The target is a DUF2325 domain-containing protein from Clostridia, or possibly one domain of it, and the binder is a helical minibinder of 81 residues.

Target sequence: MSVVIIGGLDRMNSHYKNICKKHGCKSKVFTQPPANFQNQIGNPDLIVVFTKTVAHKMLDVATLKAQRTGTAIKYCHSSSSGALDEVLSEHLAC

Starting binder: SRAMQRRLRAEAKRLLPIVKRVAKRLIDSGKANPKEARTLREFVDELQDIIGNRRILAEELKFFKKDFKKLVKKILRRNAQ

In silico complex, binder last:
Amino acid sequence: MSVVIIGGLDRMNSHYKNICKKHGCKSKVFTQPPANFQNQIGNPDLIVVFTKTVAHKMLDVATLKAQRTGTAIKYCHSSSSGALDEVLSEHLAC
Amino acid sequence: SRAMQRRLRAEAKRLLPIVKRVAKRLIDSGKANPKEARTLREFVDELQDIIGNRRILAEELKFFKKDFKKLVKKILRRNAQ
Repeated sequence: MSVVIIGGLDRMNSHYKNICKKHGCKSKVFTQPPANFQNQIGNPDLIVVFTKTVAHKMLDVATLKAQRTGTAIKYCHSSSSGALDEVLSEHLAC
Repeated sequence: SRAMQRRLRAEAKRLLPIVKRVAKRLIDSGKANPKEARTLREFVDELQDIIGNRRILAEELKFFKKDFKKLVKKILRRNAQ
């Protein structure tokens, strides 16, 4: 399963990736907007948004992708590892 | 467990005034550069979020303390020269 994470804290990038790995997920983490984010977001199985910290243009791109393609999108108010862990646990609990 | 969560939350609550005080001193003294000042404020904000979260992971407090100490040591070492 592939996960794209947008927002969060710059220093937490490796911690977010480790949480995803713990759940058996591949991840891409975008704490800041990259060039060509529209292309780089790809087609993940899940998009997780840290709402407190996400740049508006990344949120707009992710929201449109979720609406257009039905990609699952989850929102976390907290940018902590515990919040991410909870979102992944709930999503993967089929 | 509820007991584990209570202990983790109590630990986070004890850390908060210490982290706030250290961050404030480094920012107000000018020892932290602008990027470091932003990062110190993010540490304070993150710890407040951890305290308020439904679940706290033991490893996230461990990593929080390690990362915060590393940044503080970097700032202090640079300013001791």

The site joins two stretches of the target. One offers L9, D10, R11, M12 and H15, a mix of hydrophobic and polar side chains. The other runs through the serines S78 to S81 into G82 and A83, with K52 and E86 nearby. The binder faces them with its second and third helices and the loop between.

None of these binders has been made or tested, so all structures and binding effects are computed predictions. Each round adds mutations to the parent sequence, meaning the best design so far.

In round 1, what do D49S, R55D and L57M do to the binder's predicted affinity?

Result: They lower it sharply, and the starting design remains the parent. There, binder D49 forms a salt bridge with target K52, L57 rests against target G82 and D85, and R55 only grazes G82. The variant cannot be placed reliably on the target. Losing the salt bridge is a plausible cause, though the three mutations cannot be separated.

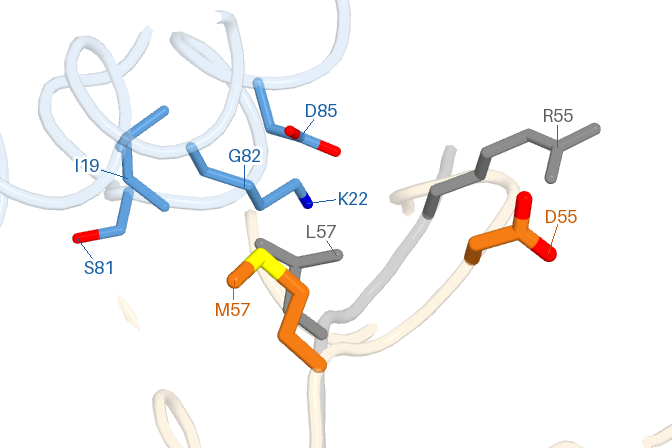
Binder mutations L57M and R55D near target S81, G82 and D85, with old side chains in gray, new ones in orange and target residues in blue. Here and below, any dashes link polar atoms that lie close in one sampled model; some don't hold up in repeat predictions, and the text doesn't count them.

Is predicted binding better after round 2's A32G, T39Y and N53D, or not?

Result: Far better, and this variant becomes the parent sequence. Binder Y39 lies against target R11, which threonine hardly reached. D53 keeps the hydrogen bonds to target S78 and S80, while position 32 has no lasting contact before or after. Target D10 also gains a salt bridge from binder R38 and a backbone hydrogen bond from binder E42, although that brings two acids close. The tyrosine ring may settle this end of the helix, but the gain belongs to the whole set.

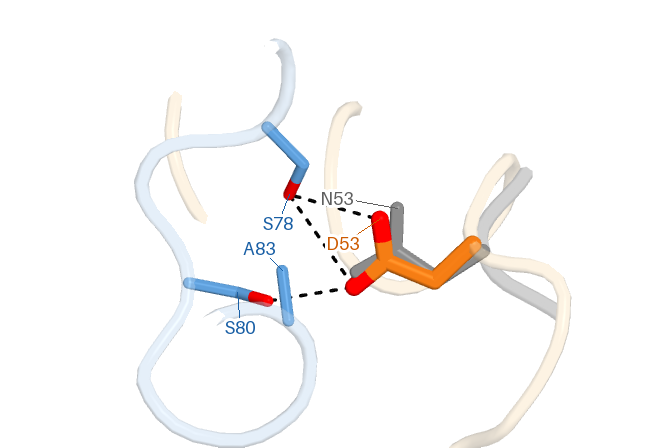
Binder mutation N53D beside target S78, S80 and A83.

What is the binding outcome of R38E in round 3?

Result: A predicted reduction, so the parent is kept. The salt bridge from binder R38 to target D10 gives way to two neighboring negative charges, which probably repel. Binder K35 now pairs with D10, apparently without making up the difference, and binder E42 loses its hydrogen bond to the backbone of target R11.

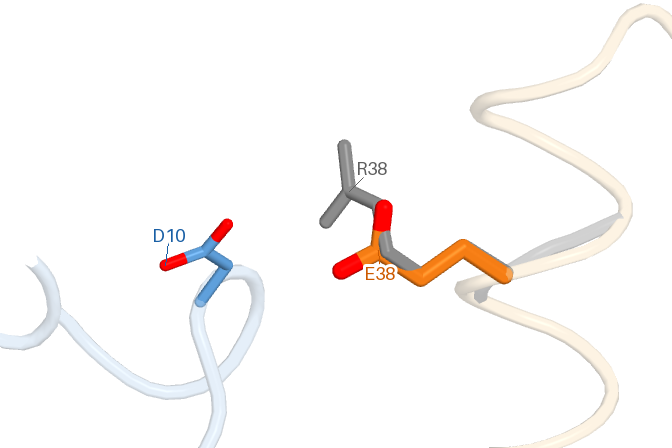
Binder mutation R38E beside target D10.

With R54L in round 4, does the binder become less sticky toward the target?

Result: Yes, it is predicted to be much less sticky, and the mutation is dropped. In the parent, loop residue R54 forms a salt bridge with target E86. Leucine has no charge to offer that partner, which may be why no dependable bound arrangement emerges.

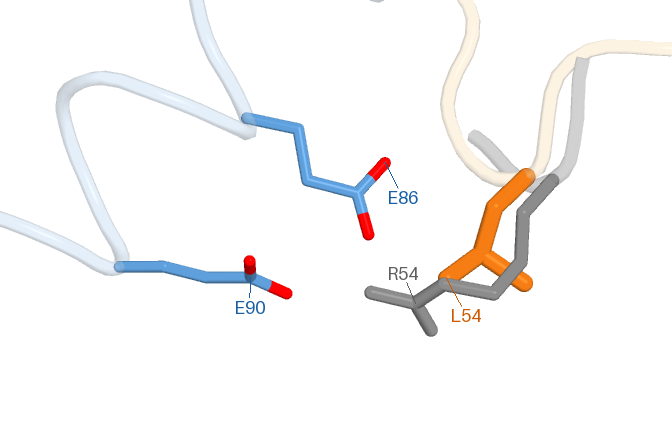
Binder mutation R54L with target E86 and E90.

What happens to binding in round 5, when the binder carries Y39E, E42A and L57D?

Result: Binding is expected to deteriorate badly, so the parent stands. Binder E39 only brushes target R11, and A42 cannot make glutamate's hydrogen bonds to the backbone of target D10 and R11. D57 puts an acid beside target D85, and binder R38 loses its salt bridge to D10. New contacts from binder E60 to target S80 and S81 do not appear to compensate.

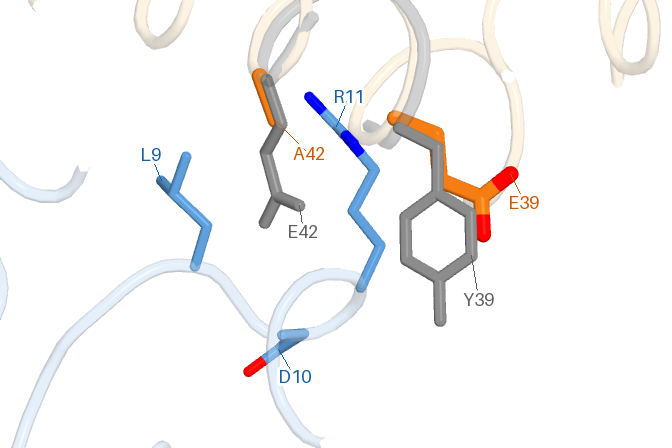
Binder mutations E42A and Y39E near target L9, D10 and R11.

Is round 6's variant, with R38K, R54K and D67H, affinity-enhancing, affinity-reducing or neutral?

Result: Strongly affinity-reducing in the prediction, and it is set aside. Binder K38 still pairs with target D10, but K54 loses the link to target E86, perhaps because lysine lacks arginine's reach. H67 only skims target R11 and H15, where aspartate made a salt bridge and a hydrogen bond respectively. Either loss could contribute.

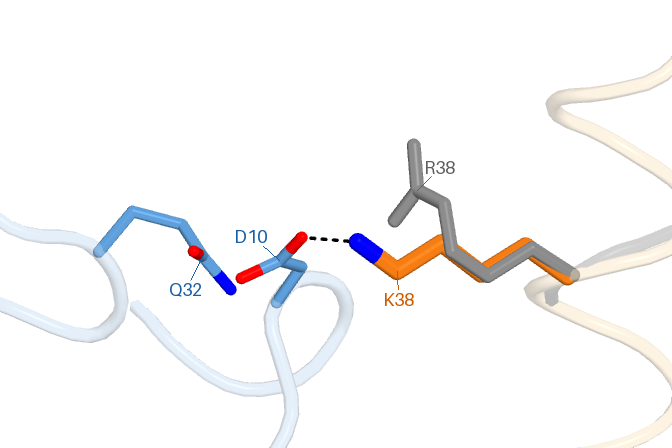
Binder mutation R38K with target D10 and Q32.

In round 7, what does L57P do to the binder's affinity for the target?

Result: It raises the predicted affinity, and P57 joins the parent sequence. Leucine at this loop position touched target G82 and D85, whereas proline rests on G82 alone. The contacts do not explain the gain. Proline restricts backbone motion, so it may hold the loop in a shape that suits the site.

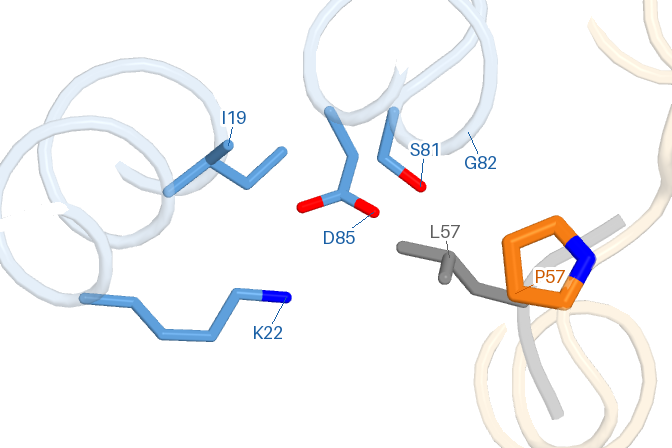
Binder mutation L57P near target S81, G82 and D85.

Is binding better after D53Y in round 8, or not?

Result: Not better. It is predicted to be far worse, so D53 stays. This binder aspartate hydrogen-bonds to target S78 and S80, and with tyrosine the binder's position becomes uncertain. A large ring probably fits poorly where a short polar side chain meets the serines.

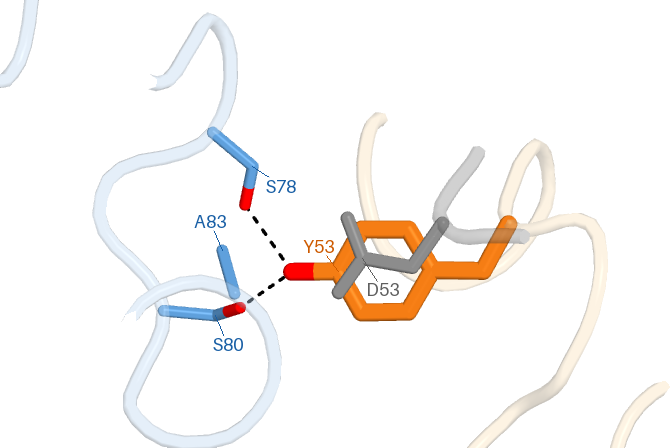
Binder mutation D53Y beside target S78, S80 and A83.

What is the binding outcome of D49R with P57S in round 9?

Result: A large predicted reduction, and neither mutation is kept. Parent D49 pairs with target K52, touches S78 and hydrogen-bonds to the S79 backbone, while P57 sits against target G82. The variant yields no trustworthy complex. Arginine could repel K52 and serine could loosen the loop, but their shares are unknown.

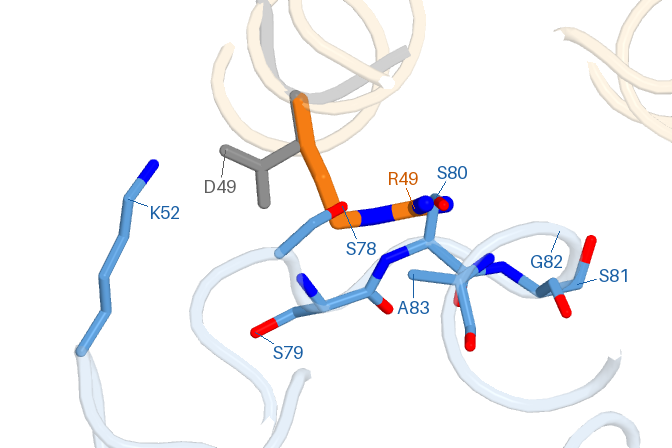
Binder mutation D49R, overlaid on the parent's pose, near target K52, S78, S79 and S80.

With E46M and D67G in round 10, does the binder become less sticky?

Result: Yes, far less sticky by prediction, and the parent is unchanged. Binder E46 and D67 both form salt bridges with target R11, reaching it from different helices. E46 also lies against target L9 and M12, and D67 hydrogen-bonds to target H15. Removing both acids likely leaves R11 poorly matched, though the variant's placement is too uncertain to show it.

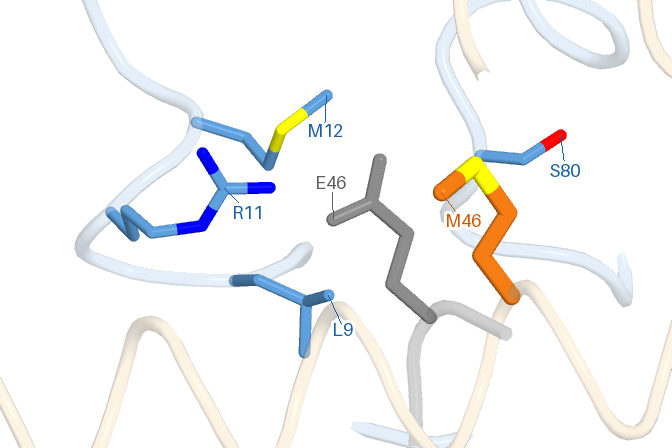
Binder mutation E46M, overlaid on the parent's pose, near target L9, R11 and M12.

What happens to binding when the binder carries E42Y, D49E and E60R in round 11?

Result: Predicted binding deteriorates steeply, and all three are discarded. Each original acid hydrogen-bonds to target backbone: E42 at D10 and R11, D49 at S79, and E60 at S81 and G82. Such bonds depend on precise distances, so even lengthening aspartate to glutamate might matter. With no clear bound structure, the loss cannot be traced further.

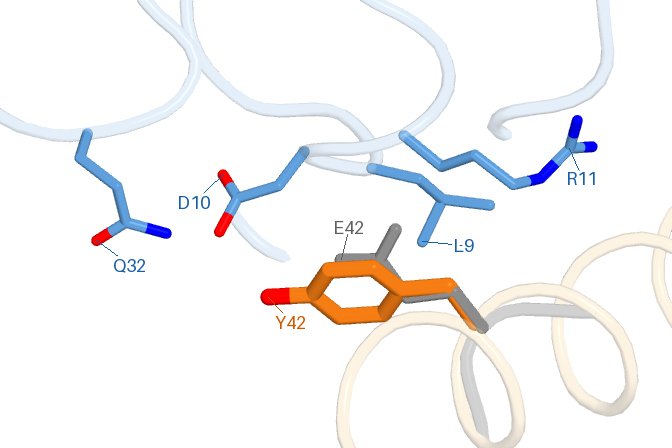
Binder mutation E42Y, overlaid on the parent's pose, near target L9, D10 and R11.

Does E46F, in round 12, count as affinity-enhancing, affinity-reducing or neutral?

Result: Strongly affinity-reducing as modelled, so E46 remains. Phenylalanine might seem a good neighbor for target L9 and M12, but it gives up the salt bridge to target R11, and the binder finds no convincing fit. This single mutation suggests that the position needs glutamate's charge, its slimmer shape or both.

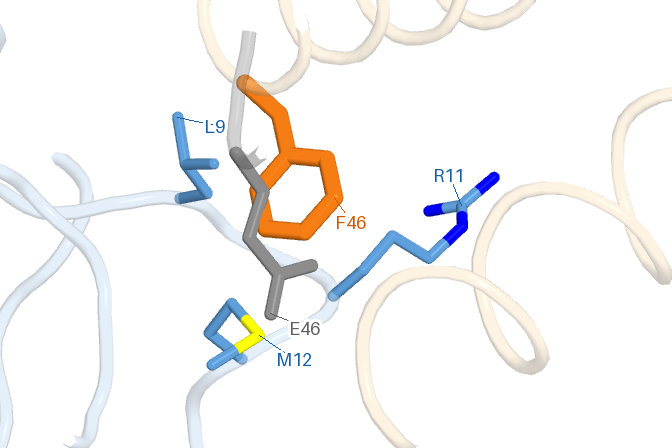
Binder mutation E46F with target L9, R11 and M12.

In round 13, what does I50L do to affinity?

Result: It lowers the computed affinity greatly, and the parent keeps isoleucine. Binder I50 makes only glancing contact with target S80, so the contacts do not explain why the variant lacks a reliable placement. Leucine branches at a different carbon and might disturb how the second helix fits within the binder.

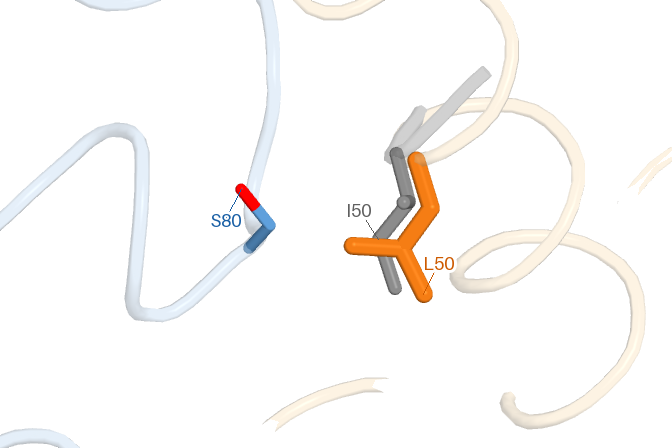
Binder mutation I50L near target S80.

Is binding better after round 14's Y39Q and E42Q, or not?

Result: No, the prediction is far worse, and the pair is dropped. Parent Y39 lies across target D10 and R11, and E42 hydrogen-bonds to their backbone. The glutamines remove a ring and a charge, leaving the complex poorly defined. Any relief of repulsion between binder E42 and target D10 seems to be outweighed.

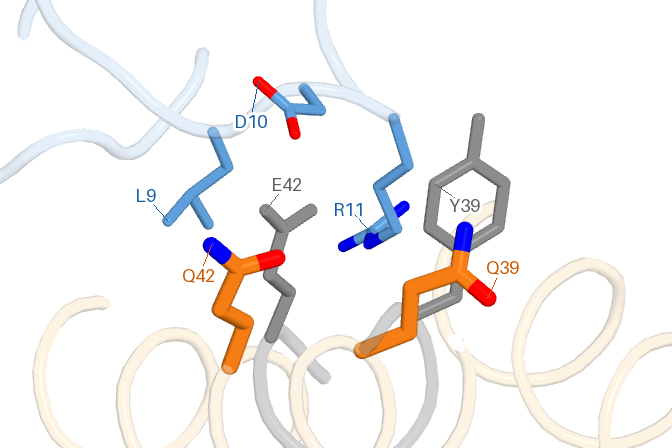
Binder mutations E42Q and Y39Q near target L9, D10 and R11.

What is the binding outcome of F43H and E60Q in round 15?

Result: A steep reduction in predicted binding, so the parent carries on. Binder F43 leans on target R11, and E60 hydrogen-bonds to target S81 and the backbone of S81 and G82. Histidine offers a smaller, more polar ring, and glutamine is a weaker partner for backbone NH groups. Either could matter, but the variant's contacts cannot be read with confidence.

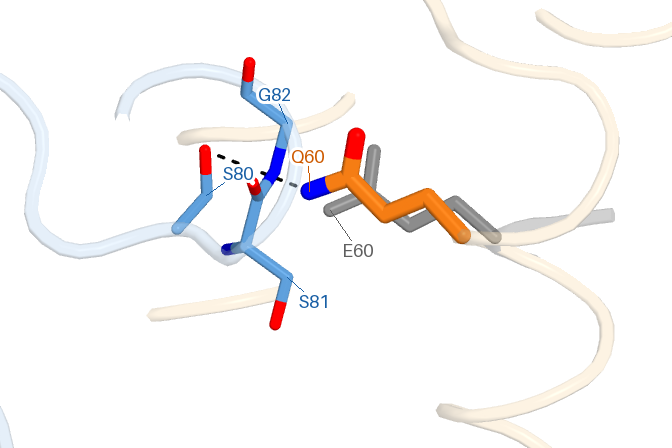
Binder mutation E60Q beside target S80, S81 and G82.

With R38H and Q48E in round 16, does the binder become less sticky?

Result: No, it is predicted to become stickier, and both mutations enter the parent sequence. Binder H38 trades the salt bridge with target D10 for a hydrogen bond and close packing against that residue. Position 48 makes no consistent target contact in either form. A snugger fit at D10 is a reasonable explanation, although an indirect effect of E48 cannot be excluded.

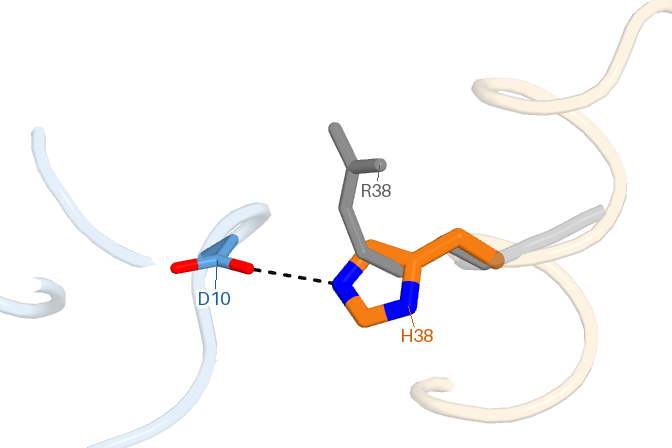
Binder mutation R38H beside target D10.

What happens to binding in round 17, when the binder carries E42W, F43H and D49V?

Result: Binding is predicted to fall off severely, and none is retained. In the parent, these second-helix positions supply backbone hydrogen bonds at target D10, R11 and S79, ring contact with R11 and the salt bridge to K52. The variant has no well-defined position on the target, plausibly because it alters so much of that face at once.

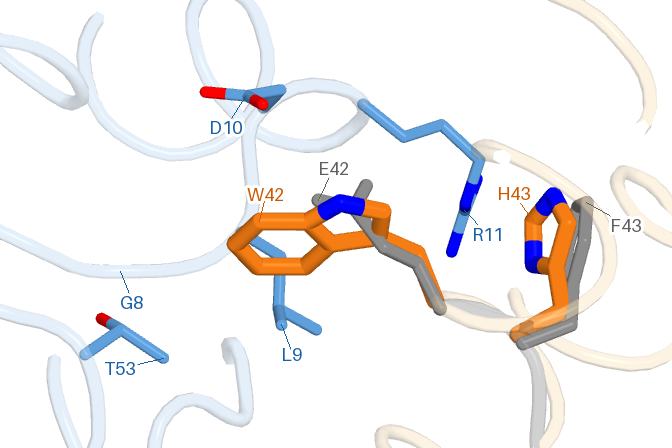
Binder mutations E42W and F43H, overlaid on the parent's pose, near target L9, D10 and R11.

Is round 18's variant, F43I with I50V, affinity-enhancing, affinity-reducing or neutral?

Result: Heavily affinity-reducing by prediction, so the parent holds. Both mutations stay hydrophobic, but one removes the ring lying against target R11 and the other shortens a side chain at the edge of target S80. No credible complex results, which suggests that shape matters at one or both positions.

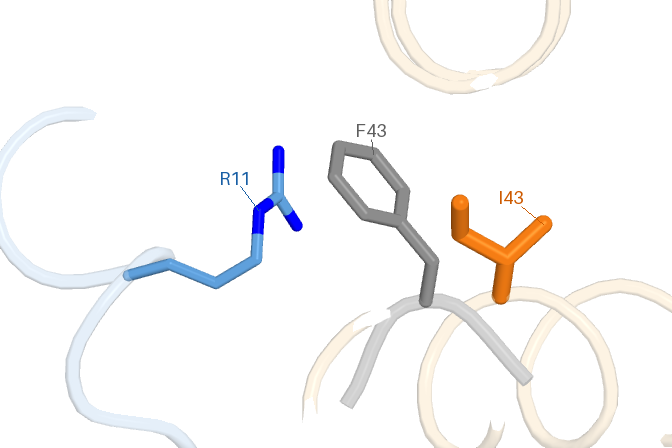
Binder mutation F43I beside target R11.

The best design overall comes from round 16 and carries A32G, R38H, T39Y, Q48E, N53D and L57P. It is predicted to bind far better than the start, and its interface is modelled with confidence.

Final binder: SRAMQRRLRAEAKRLLPIVKRVAKRLIDSGKGNPKEAHYLREFVDELEDIIGDRRIPAEELKFFKKDFKKLVKKILRRNAQ

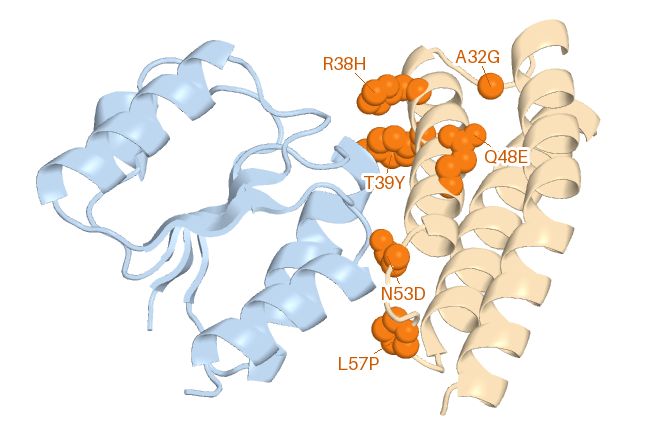
The final complex, with the target in pale blue, the binder in pale orange and side chains that differ from the start as orange spheres.

What, then, does this target want from a binder?

The predictions favor surrounding target R11 with acids and aromatic rings: binder E46 and D67 for salt bridges, Y39 and F43 for packing. Next to them, binder E42 holds the backbone of target D10 and R11 despite the nearby negative charge. Binder position 38 does best with a hydrogen-bond donor for D10, histidine in the best design, and fares worse with an acid.

Along the target's serine-rich stretch, the predictions favor short acids at binder positions 49 and 53 and glutamate at 60, all making hydrogen bonds, with D49 also pairing with target K52. In the binder's loop, they favor arginine at 54 to reach target E86 and proline at 57 against target G82.

Single mutations argue against an acid at binder position 38, bulky rings at 46 or 53, and leucine at 50 or 54. The preferences at 39, 42, 43, 49, 60 and 67 rest on combined mutations and are less certain. Overall, the predictions discourage trading paired charges for hydrophobic bulk, or assuming that a similar side chain is a safe substitute, even where it scarcely meets the target.